# A nanobody against a DUF1428 domain-containing protein

The starting design was a 112-residue nanobody (VHH), modelled with its CDR loops against a largely helical patch of a DUF1428 domain-containing protein from Actinomycetes. All structures and binding outcomes here are predictions, with no measured affinities behind them.

Target sequence: MYLVVYLHRVPRSREEVFRAVVHRANEVFRRHGAIGATLLEMSDPRAKYGCSGLLDGVDLTPDEVLYVELNHFHDRAHFEEVMPKVDIDPELEELYKTFVETLDTSRILRGEFSTVFELFNPAERERYQQTPHAQWEPAHQE

Starting nanobody: EVQLVESGGGLVQAGGSLRLSCVASGITISSRAMAWYRQPPGNERDWVATIGIFNTYYADSVKGRFTVSRDNAKNTLYLQMNSLEPEDTATYYCWDYSRRIWGQGTLVTVSS

Predicted structure:
Amino acid sequence: MYLVVYLHRVPRSREEVFRAVVHRANEVFRRHGAIGATLLEMSDPRAKYGCSGLLDGVDLTPDEVLYVELNHFHDRAHFEEVMPKVDIDPELEELYKTFVETLDTSRILRGEFSTVFELFNPAERERYQQTPHAQWEPAHQE
Amino acid sequence: EVQLVESGGGLVQAGGSLRLSCVASGITISSRAMAWYRQPPGNERDWVATIGIFNTYYADSVKGRFTVSRDNAKNTLYLQMNSLEPEDTATYYCWDYSRRIWGQGTLVTVSS
């Protein structure tokens, strides 16, 4: 697994547009061969278990919320194969214009990560795969 | 009414440098996927370089010699060509991926 990880600092008033744009952008990535994407909203940033809290290291203003976006690829070579294809896609070009109007891209934290190992409980993995994942639907537009 | 207008072509000696310009009108080029192609005399159009939404890409034959860039304030795409070779002789075209349009082309002749 090769993951591209984004931490998005999103204005509260723009969360709905942000979620829609990110969802649609990741459909463009999938069309070009990316495995998929996961978008996560922050649930509990508190310090626990001898660890610092997430917001001890990530600066948010009072009107911002934190999202984590995970983009999934087989390996680095696969990521490098997909990126040139999405980078010229006219739909992604339009989505990016909306995206840069939604939040300050200079405040996005980004990293790329390679698998060291994966460990699965086979029974729990099977249960997870049979459970419908939360499927985000865009709010109906007026 | 989208138009791409190339300029900056001409005669140059091998080893020389030249900068091509592509002025866009009817579109804004910032974060826009665009490319340079070239057509050698009597041959098909070949891809040269792409400036994507995020990254730039080059044909193997021009890597390290050519640089694609843009000036958003002037709405202009550039191709800086260094260490020119006679094989670089061609008409150079600007391409817009979104509208699928070409410019008129600008001729580059590299003498040996």

Residues are numbered sequentially along each chain, without an antibody numbering scheme.

CDR2 gathered around the target's Asp87, hydrogen-bonding to it through the backbone of Ile53, Phe54 and Asn55 and the side chain of Tyr57. Ile53 also lay against the target's Leu92, Glu93 and Tyr96. In CDR1, Ser31 rested on that same tyrosine, Arg32 formed a salt bridge with the target's Glu93, and Ala33 met the target's Ile88, as did Tyr97 from CDR3.

Each design was compared with the baseline, meaning the best design up to that point.

## Around the target's Ile88

The first design carried Tyr97Phe in CDR3, and predicted binding was essentially unchanged. Phenylalanine rested against the target's Ile88 just as tyrosine had, suggesting that the hydroxyl added little to this hydrophobic contact. The baseline kept its tyrosine.

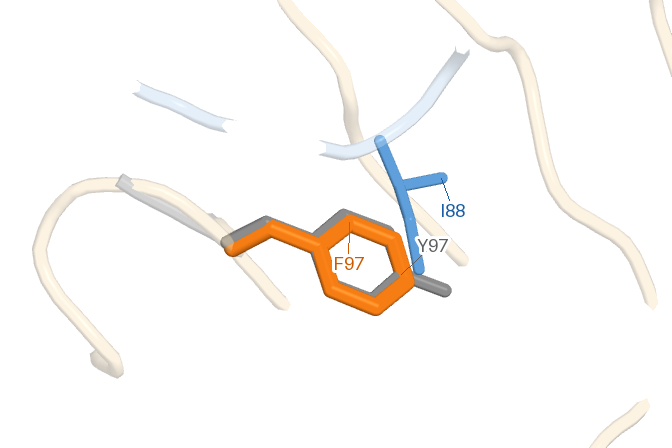
Tyr97Phe beside the target's Ile88, with the old side chain in gray, the new one in orange and target residues in blue. The close-ups each come from a single predicted structure, whose polar contacts are dashed; the text follows the consensus of the predictions, so the two can differ.

Ala33Ile with Ser98Gly was predicted to weaken binding. The isoleucine kept alanine's backbone hydrogen bond to the target's Glu93 and spread across its Ile88, Asp89 and Glu93, while glycine lost serine's faint contact with its Pro90 and Glu93. The binder's Tyr57 now reached Ile88, but Tyr97 lost its hold there. The pair was dropped, with neither mutation separable from the other in this design.

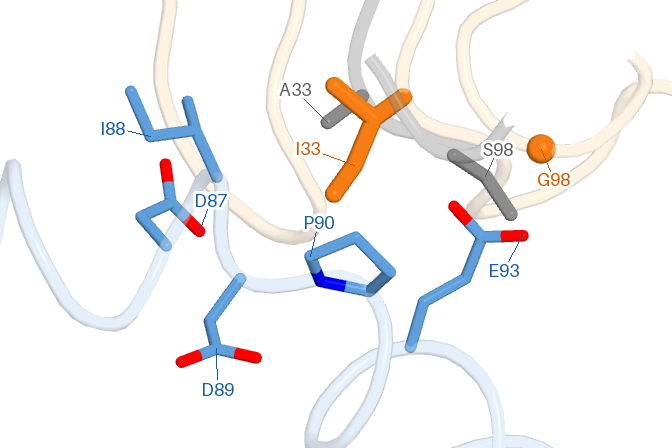
Ala33Ile and Ser98Gly with the target's Asp87, Ile88, Asp89, Pro90 and Glu93.

With Tyr97His and Ser98His, the modelled interface deteriorated. His98 settled against the target's Pro90, which serine had only grazed, but His97 made little contact with the target's Ile88. A smaller, more polar ring may have covered that aliphatic side chain less well, although either histidine could have contributed.

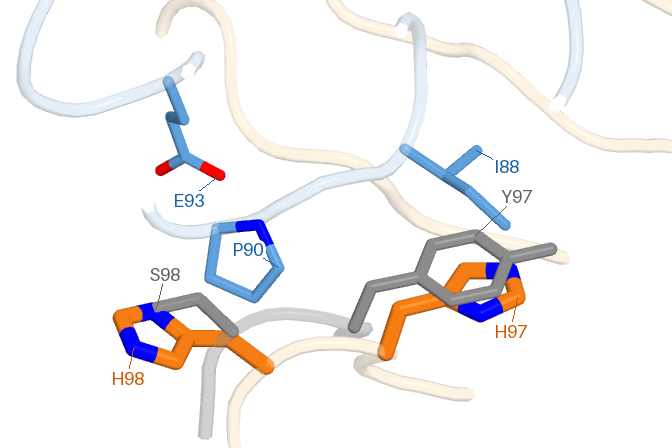
Tyr97His and Ser98His near the target's Ile88, Pro90 and Glu93.

## CDR1 and CDR2 along the target's Asp87 and Glu93

Combining Arg32His with Gly52Arg was predicted to impair binding severely. In the baseline, Arg32 had paired with the target's Glu93 and Gly52 had just brushed its Asp87. The variant could not be placed reliably, so its contacts are unknown. A mostly neutral histidine would be a poor salt-bridge partner, and arginine would need far more room than glycine.

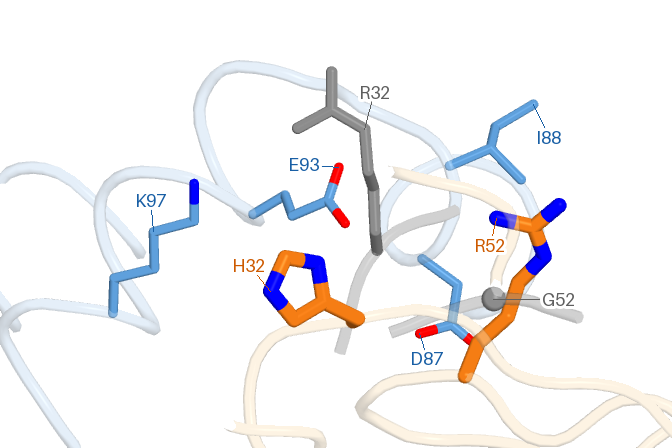
Arg32His and Gly52Arg with the target's Asp87, Ile88, Glu93 and Lys97.

Ala33Phe together with Tyr57Val was predicted to diminish binding sharply, and no dependable binding arrangement emerged. A large ring had replaced the methyl group beside the target's Ile88. Valine, meanwhile, could not supply Tyr57's hydrogen bond to the target's Asp87 and offered less surface to its Pro84. Either change might have been responsible.

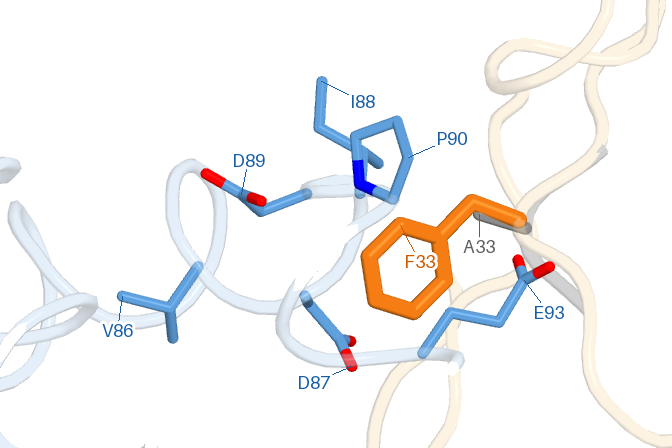
Ala33Phe, laid onto the baseline's pose, with target residues Val86 to Pro90 and Glu93.

The next design paired Gly52Leu with Asn55Arg and was predicted to weaken binding greatly. Both original residues had sat by the target's Asp87, with Asn55 bonding to it through the backbone. The variant's position on the target was too uncertain to show what the longer side chains did.

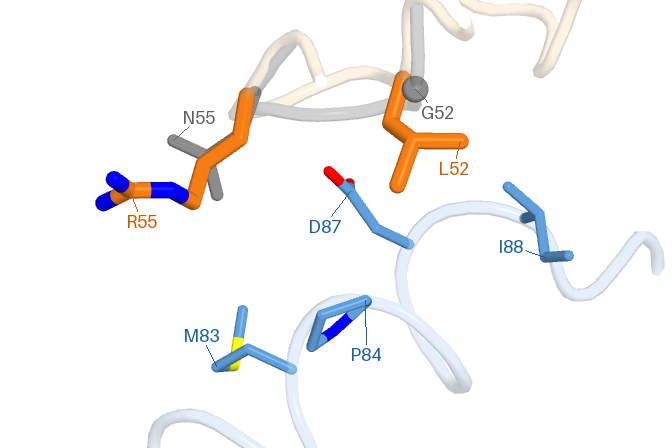
Gly52Leu and Asn55Arg, laid onto the baseline's pose, with the target's Met83, Pro84, Asp87 and Ile88.

Gly52Gln alone was predicted to impair binding severely, again leaving no trustworthy model of the complex. Glycine had hardly touched the target's Asp87, so its value probably lay in having no side chain. It may have let CDR2 approach closely, or adopt the shape needed for its backbone hydrogen bonds.

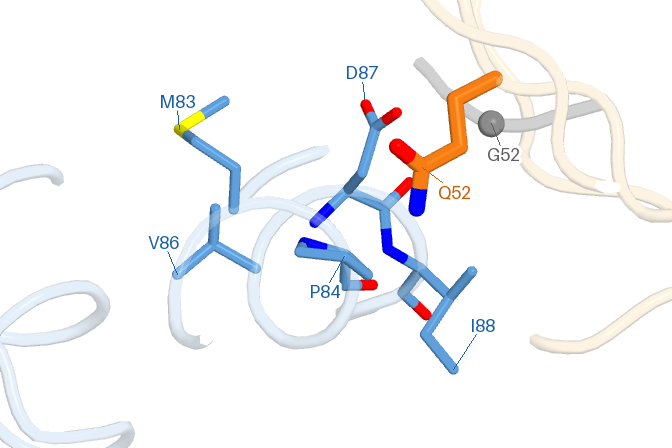
Gly52Gln, laid onto the baseline's pose, with the target's Met83, Pro84, Val86, Asp87 and Ile88.

Arg32Lys in CDR1 was predicted to strengthen binding. Lysine preserved arginine's packing and salt bridge with the target's Glu93, and it too sat near the like charge of the target's Lys97. The visible gain was a hydrogen bond from the binder's Ser98 to Glu93. Perhaps the compact amine left more of that carboxylate available than the broad guanidinium had. This design became the baseline.

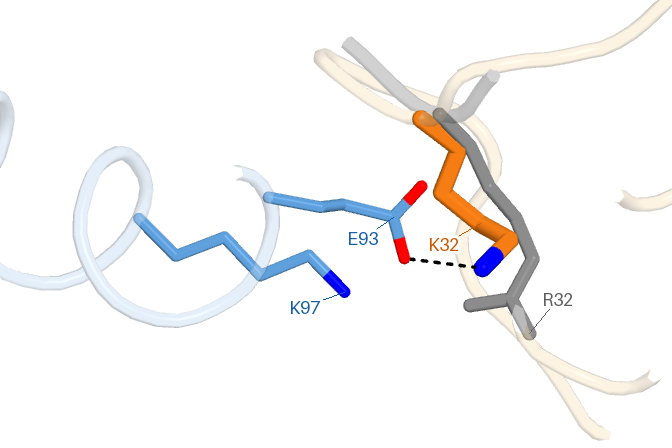
Arg32Lys with the target's Glu93 and Lys97.

When Ala33Thr and Asn55Gly were introduced, the modelled interface deteriorated markedly. Thr33 kept the backbone bond to the target's Glu93 but exchanged contact with its Ile88 for packing and a hydrogen bond at its Asp87. Gly55 retained asparagine's backbone bond to Asp87.

Nearby, the binder's Ile53 lost its backbone-to-backbone bond with Asp87 and its packing against Asp87 and Glu93, while Phe54 picked up the target's Phe29, Met83 and Val86. CDR2 appeared to have shifted, and the new contacts evidently did not compensate. The baseline stayed as it was.

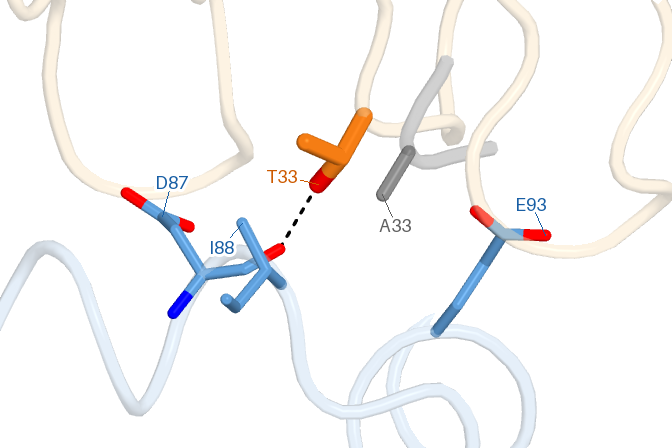
Ala33Thr with the target's Asp87, Ile88 and Glu93.

## The flanks, by the target's Tyr96 and Ile88

Ser30Val with Ser31Lys left predicted binding about where it was. Valine, like serine, only skimmed the target's Lys97, and Lys31 took over the contact with the target's Tyr96. This edge of CDR1 seemed to tolerate quite different side chains. Neither mutation was kept.

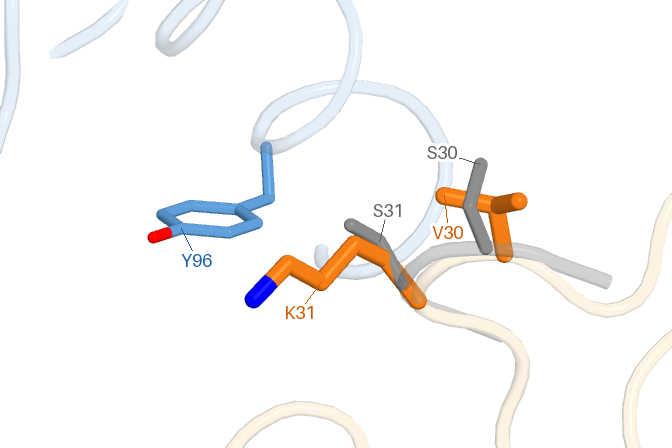
Ser30Val and Ser31Lys beside the target's Tyr96.

Gly52Arg, now on its own, was predicted to diminish binding drastically. A positive charge where glycine had skirted the target's Asp87 might look attractive, but the variant found no convincing placement. Since glutamine had fared similarly, the problem was more likely space or loop shape than charge.

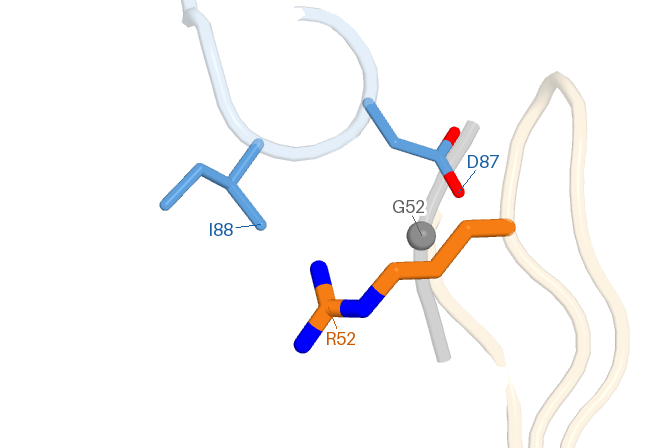
Gly52Arg near the target's Asp87 and Ile88.

In CDR3, Tyr97Val was predicted to weaken binding. Valine made only glancing contact with the target's Ile88, where the ring had rested firmly. It was suitably hydrophobic but apparently lacked the reach of tyrosine or phenylalanine.

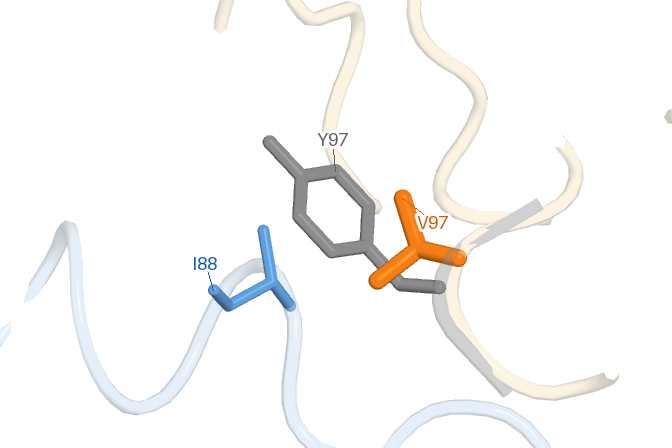
Tyr97Val beside the target's Ile88.

The modelled interface deteriorated substantially with Ser30Ala and Phe54Arg. Alanine lost serine's marginal contact with the target's Lys97. Arg54 kept the backbone bond to the target's Asp87 and the contact with its Tyr96, and even added a salt bridge to Asp87. However, it gave up the packing against Asp87 and the target's Leu92 that phenylalanine had in this baseline. Losing a hydrophobic ring seemed the likelier cost, though the mutations were not tested separately.

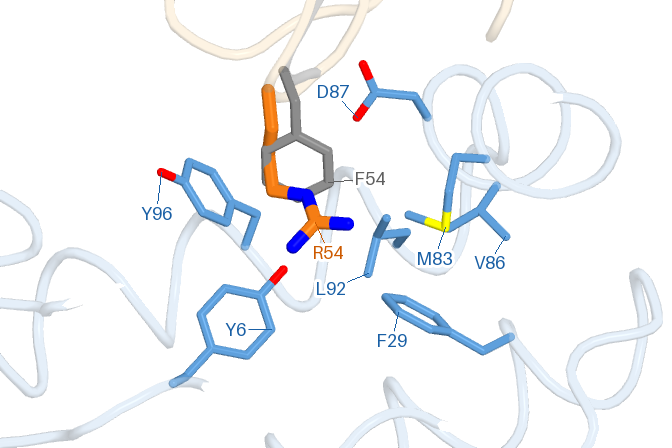
Phe54Arg among the target's Tyr6, Phe29, Met83, Val86, Asp87, Leu92 and Tyr96.

Tyr97Ser was predicted to impair binding heavily. Tyrosine had covered the target's Ile88, whereas serine made no lasting contact with the target at all. A short, polar side chain presumably left that hydrophobic surface more exposed.

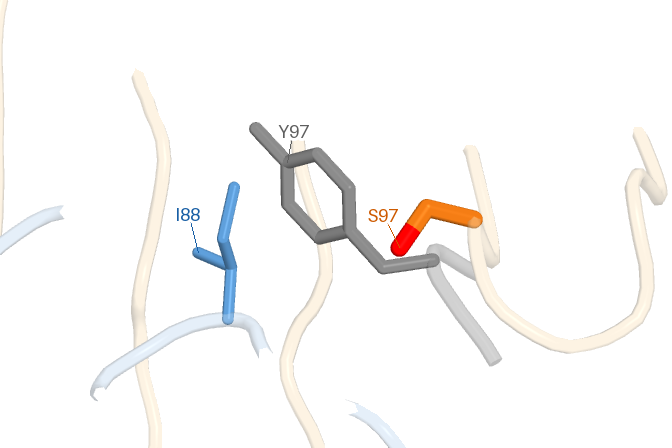
Tyr97Ser and the target's Ile88.

## CDR1 and its CDR3 neighbour

Ser30Lys combined with Ser31Asn was predicted to boost binding. Asn31 lay against the target's Tyr96 as serine had, and Lys30 gave up serine's faint contact with the target's Lys97 without forming a persistent new one. These contacts did not explain the gain, and neither mutation could be credited alone. Both joined Lys32 in the new baseline.

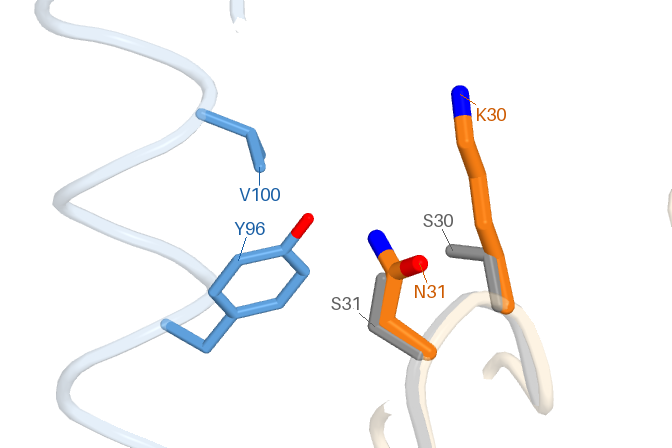
Ser30Lys and Ser31Asn with the target's Tyr96 and Val100.

Asn31Asp with Ala33His was predicted to weaken binding drastically, and the complex could not be modelled with confidence. Aspartate introduced a negative charge where asparagine had met the target's Tyr96, on an already acidic helical surface. Histidine put a ring where alanine had fitted beside the target's Ile88. Repulsion and crowding were both plausible.

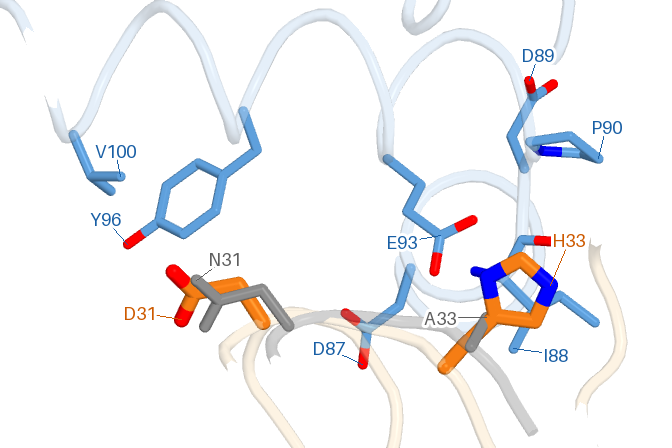
Asn31Asp and Ala33His with the target's Asp87 to Pro90, Glu93, Tyr96 and Val100.

Ala33Ile by itself was predicted to diminish binding. As before, isoleucine kept the backbone bond to the target's Glu93 and broadened alanine's contact with Ile88 to include the target's Asp89 and Glu93. The binder's Tyr57 gained Ile88, but Tyr97 lost it and Ser98 came away from the target's Pro90. The added bulk seemed to improve local packing at the expense of CDR3.

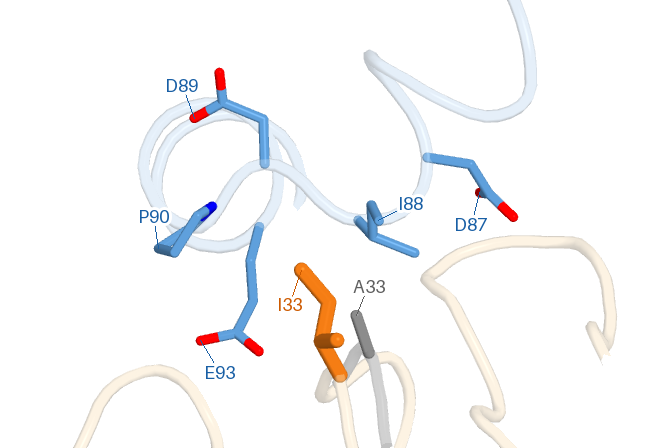
Ala33Ile with the target's Asp87, Ile88, Asp89, Pro90 and Glu93.

Tyr97Thr was predicted to impair binding greatly. Threonine scarcely reached the target's Ile88, which the tyrosine ring had covered. It has much the same shape as valine, yet its predicted penalty was larger, suggesting that polarity added to the cost of being short.

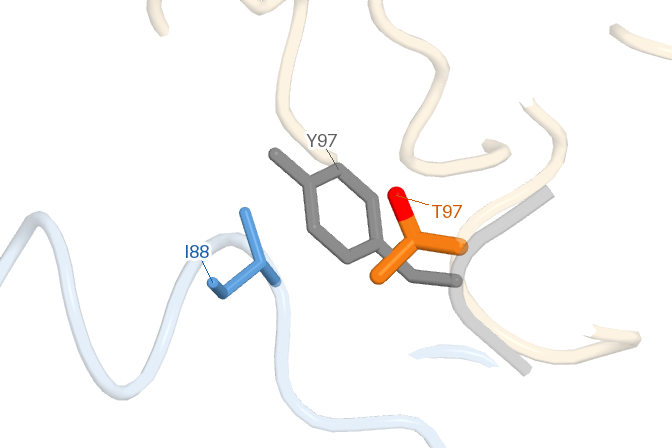
Tyr97Thr beside the target's Ile88.

## The resulting interface

The best design carried Ser30Lys, Ser31Asn and Arg32Lys, all in CDR1. It was predicted to bind far more strongly than the starting nanobody, with a confidently modelled interface.

Final nanobody: EVQLVESGGGLVQAGGSLRLSCVASGITIKNKAMAWYRQPPGNERDWVATIGIFNTYYADSVKGRFTVSRDNAKNTLYLQMNSLEPEDTATYYCWDYSRRIWGQGTLVTVSS

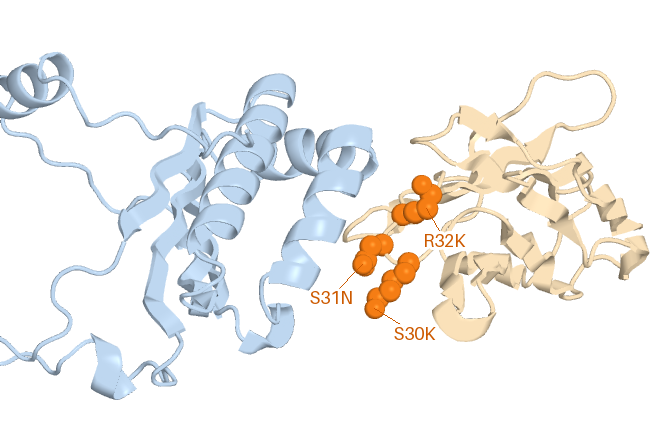
The whole final complex, with the target in pale blue, the binder in pale orange and the side chains that differ from the start as orange spheres.

For this target, the predictions favor a CDR2 whose backbone at positions 53 to 55 hydrogen-bonds to the target's Asp87, supported by the binder's Tyr57. They favor glycine at binder position 52, and hydrophobic side chains such as Ile53 and Phe54 against the target's Leu92 and Tyr96. At the target's Ile88, they favor a small residue, Ala33, alongside tyrosine or phenylalanine at binder position 97.

The target's Glu93 was best served by a salt bridge from Lys32 and hydrogen bonds from Ser98 and the Ala33 backbone, although the binder's Asp96 remained nearby as a like charge. Binder positions 30 and 31 appeared more permissive, with lysine and asparagine the best pair tried.

The predictions argue against any of the tested side chains at binder position 52, extra bulk at 33, and short or polar replacements at 97. They also caution against trading existing packing for new contacts, since added hydrogen bonds, salt bridges and surface did not rescue designs that lost their fit around the target's Asp87 and Ile88.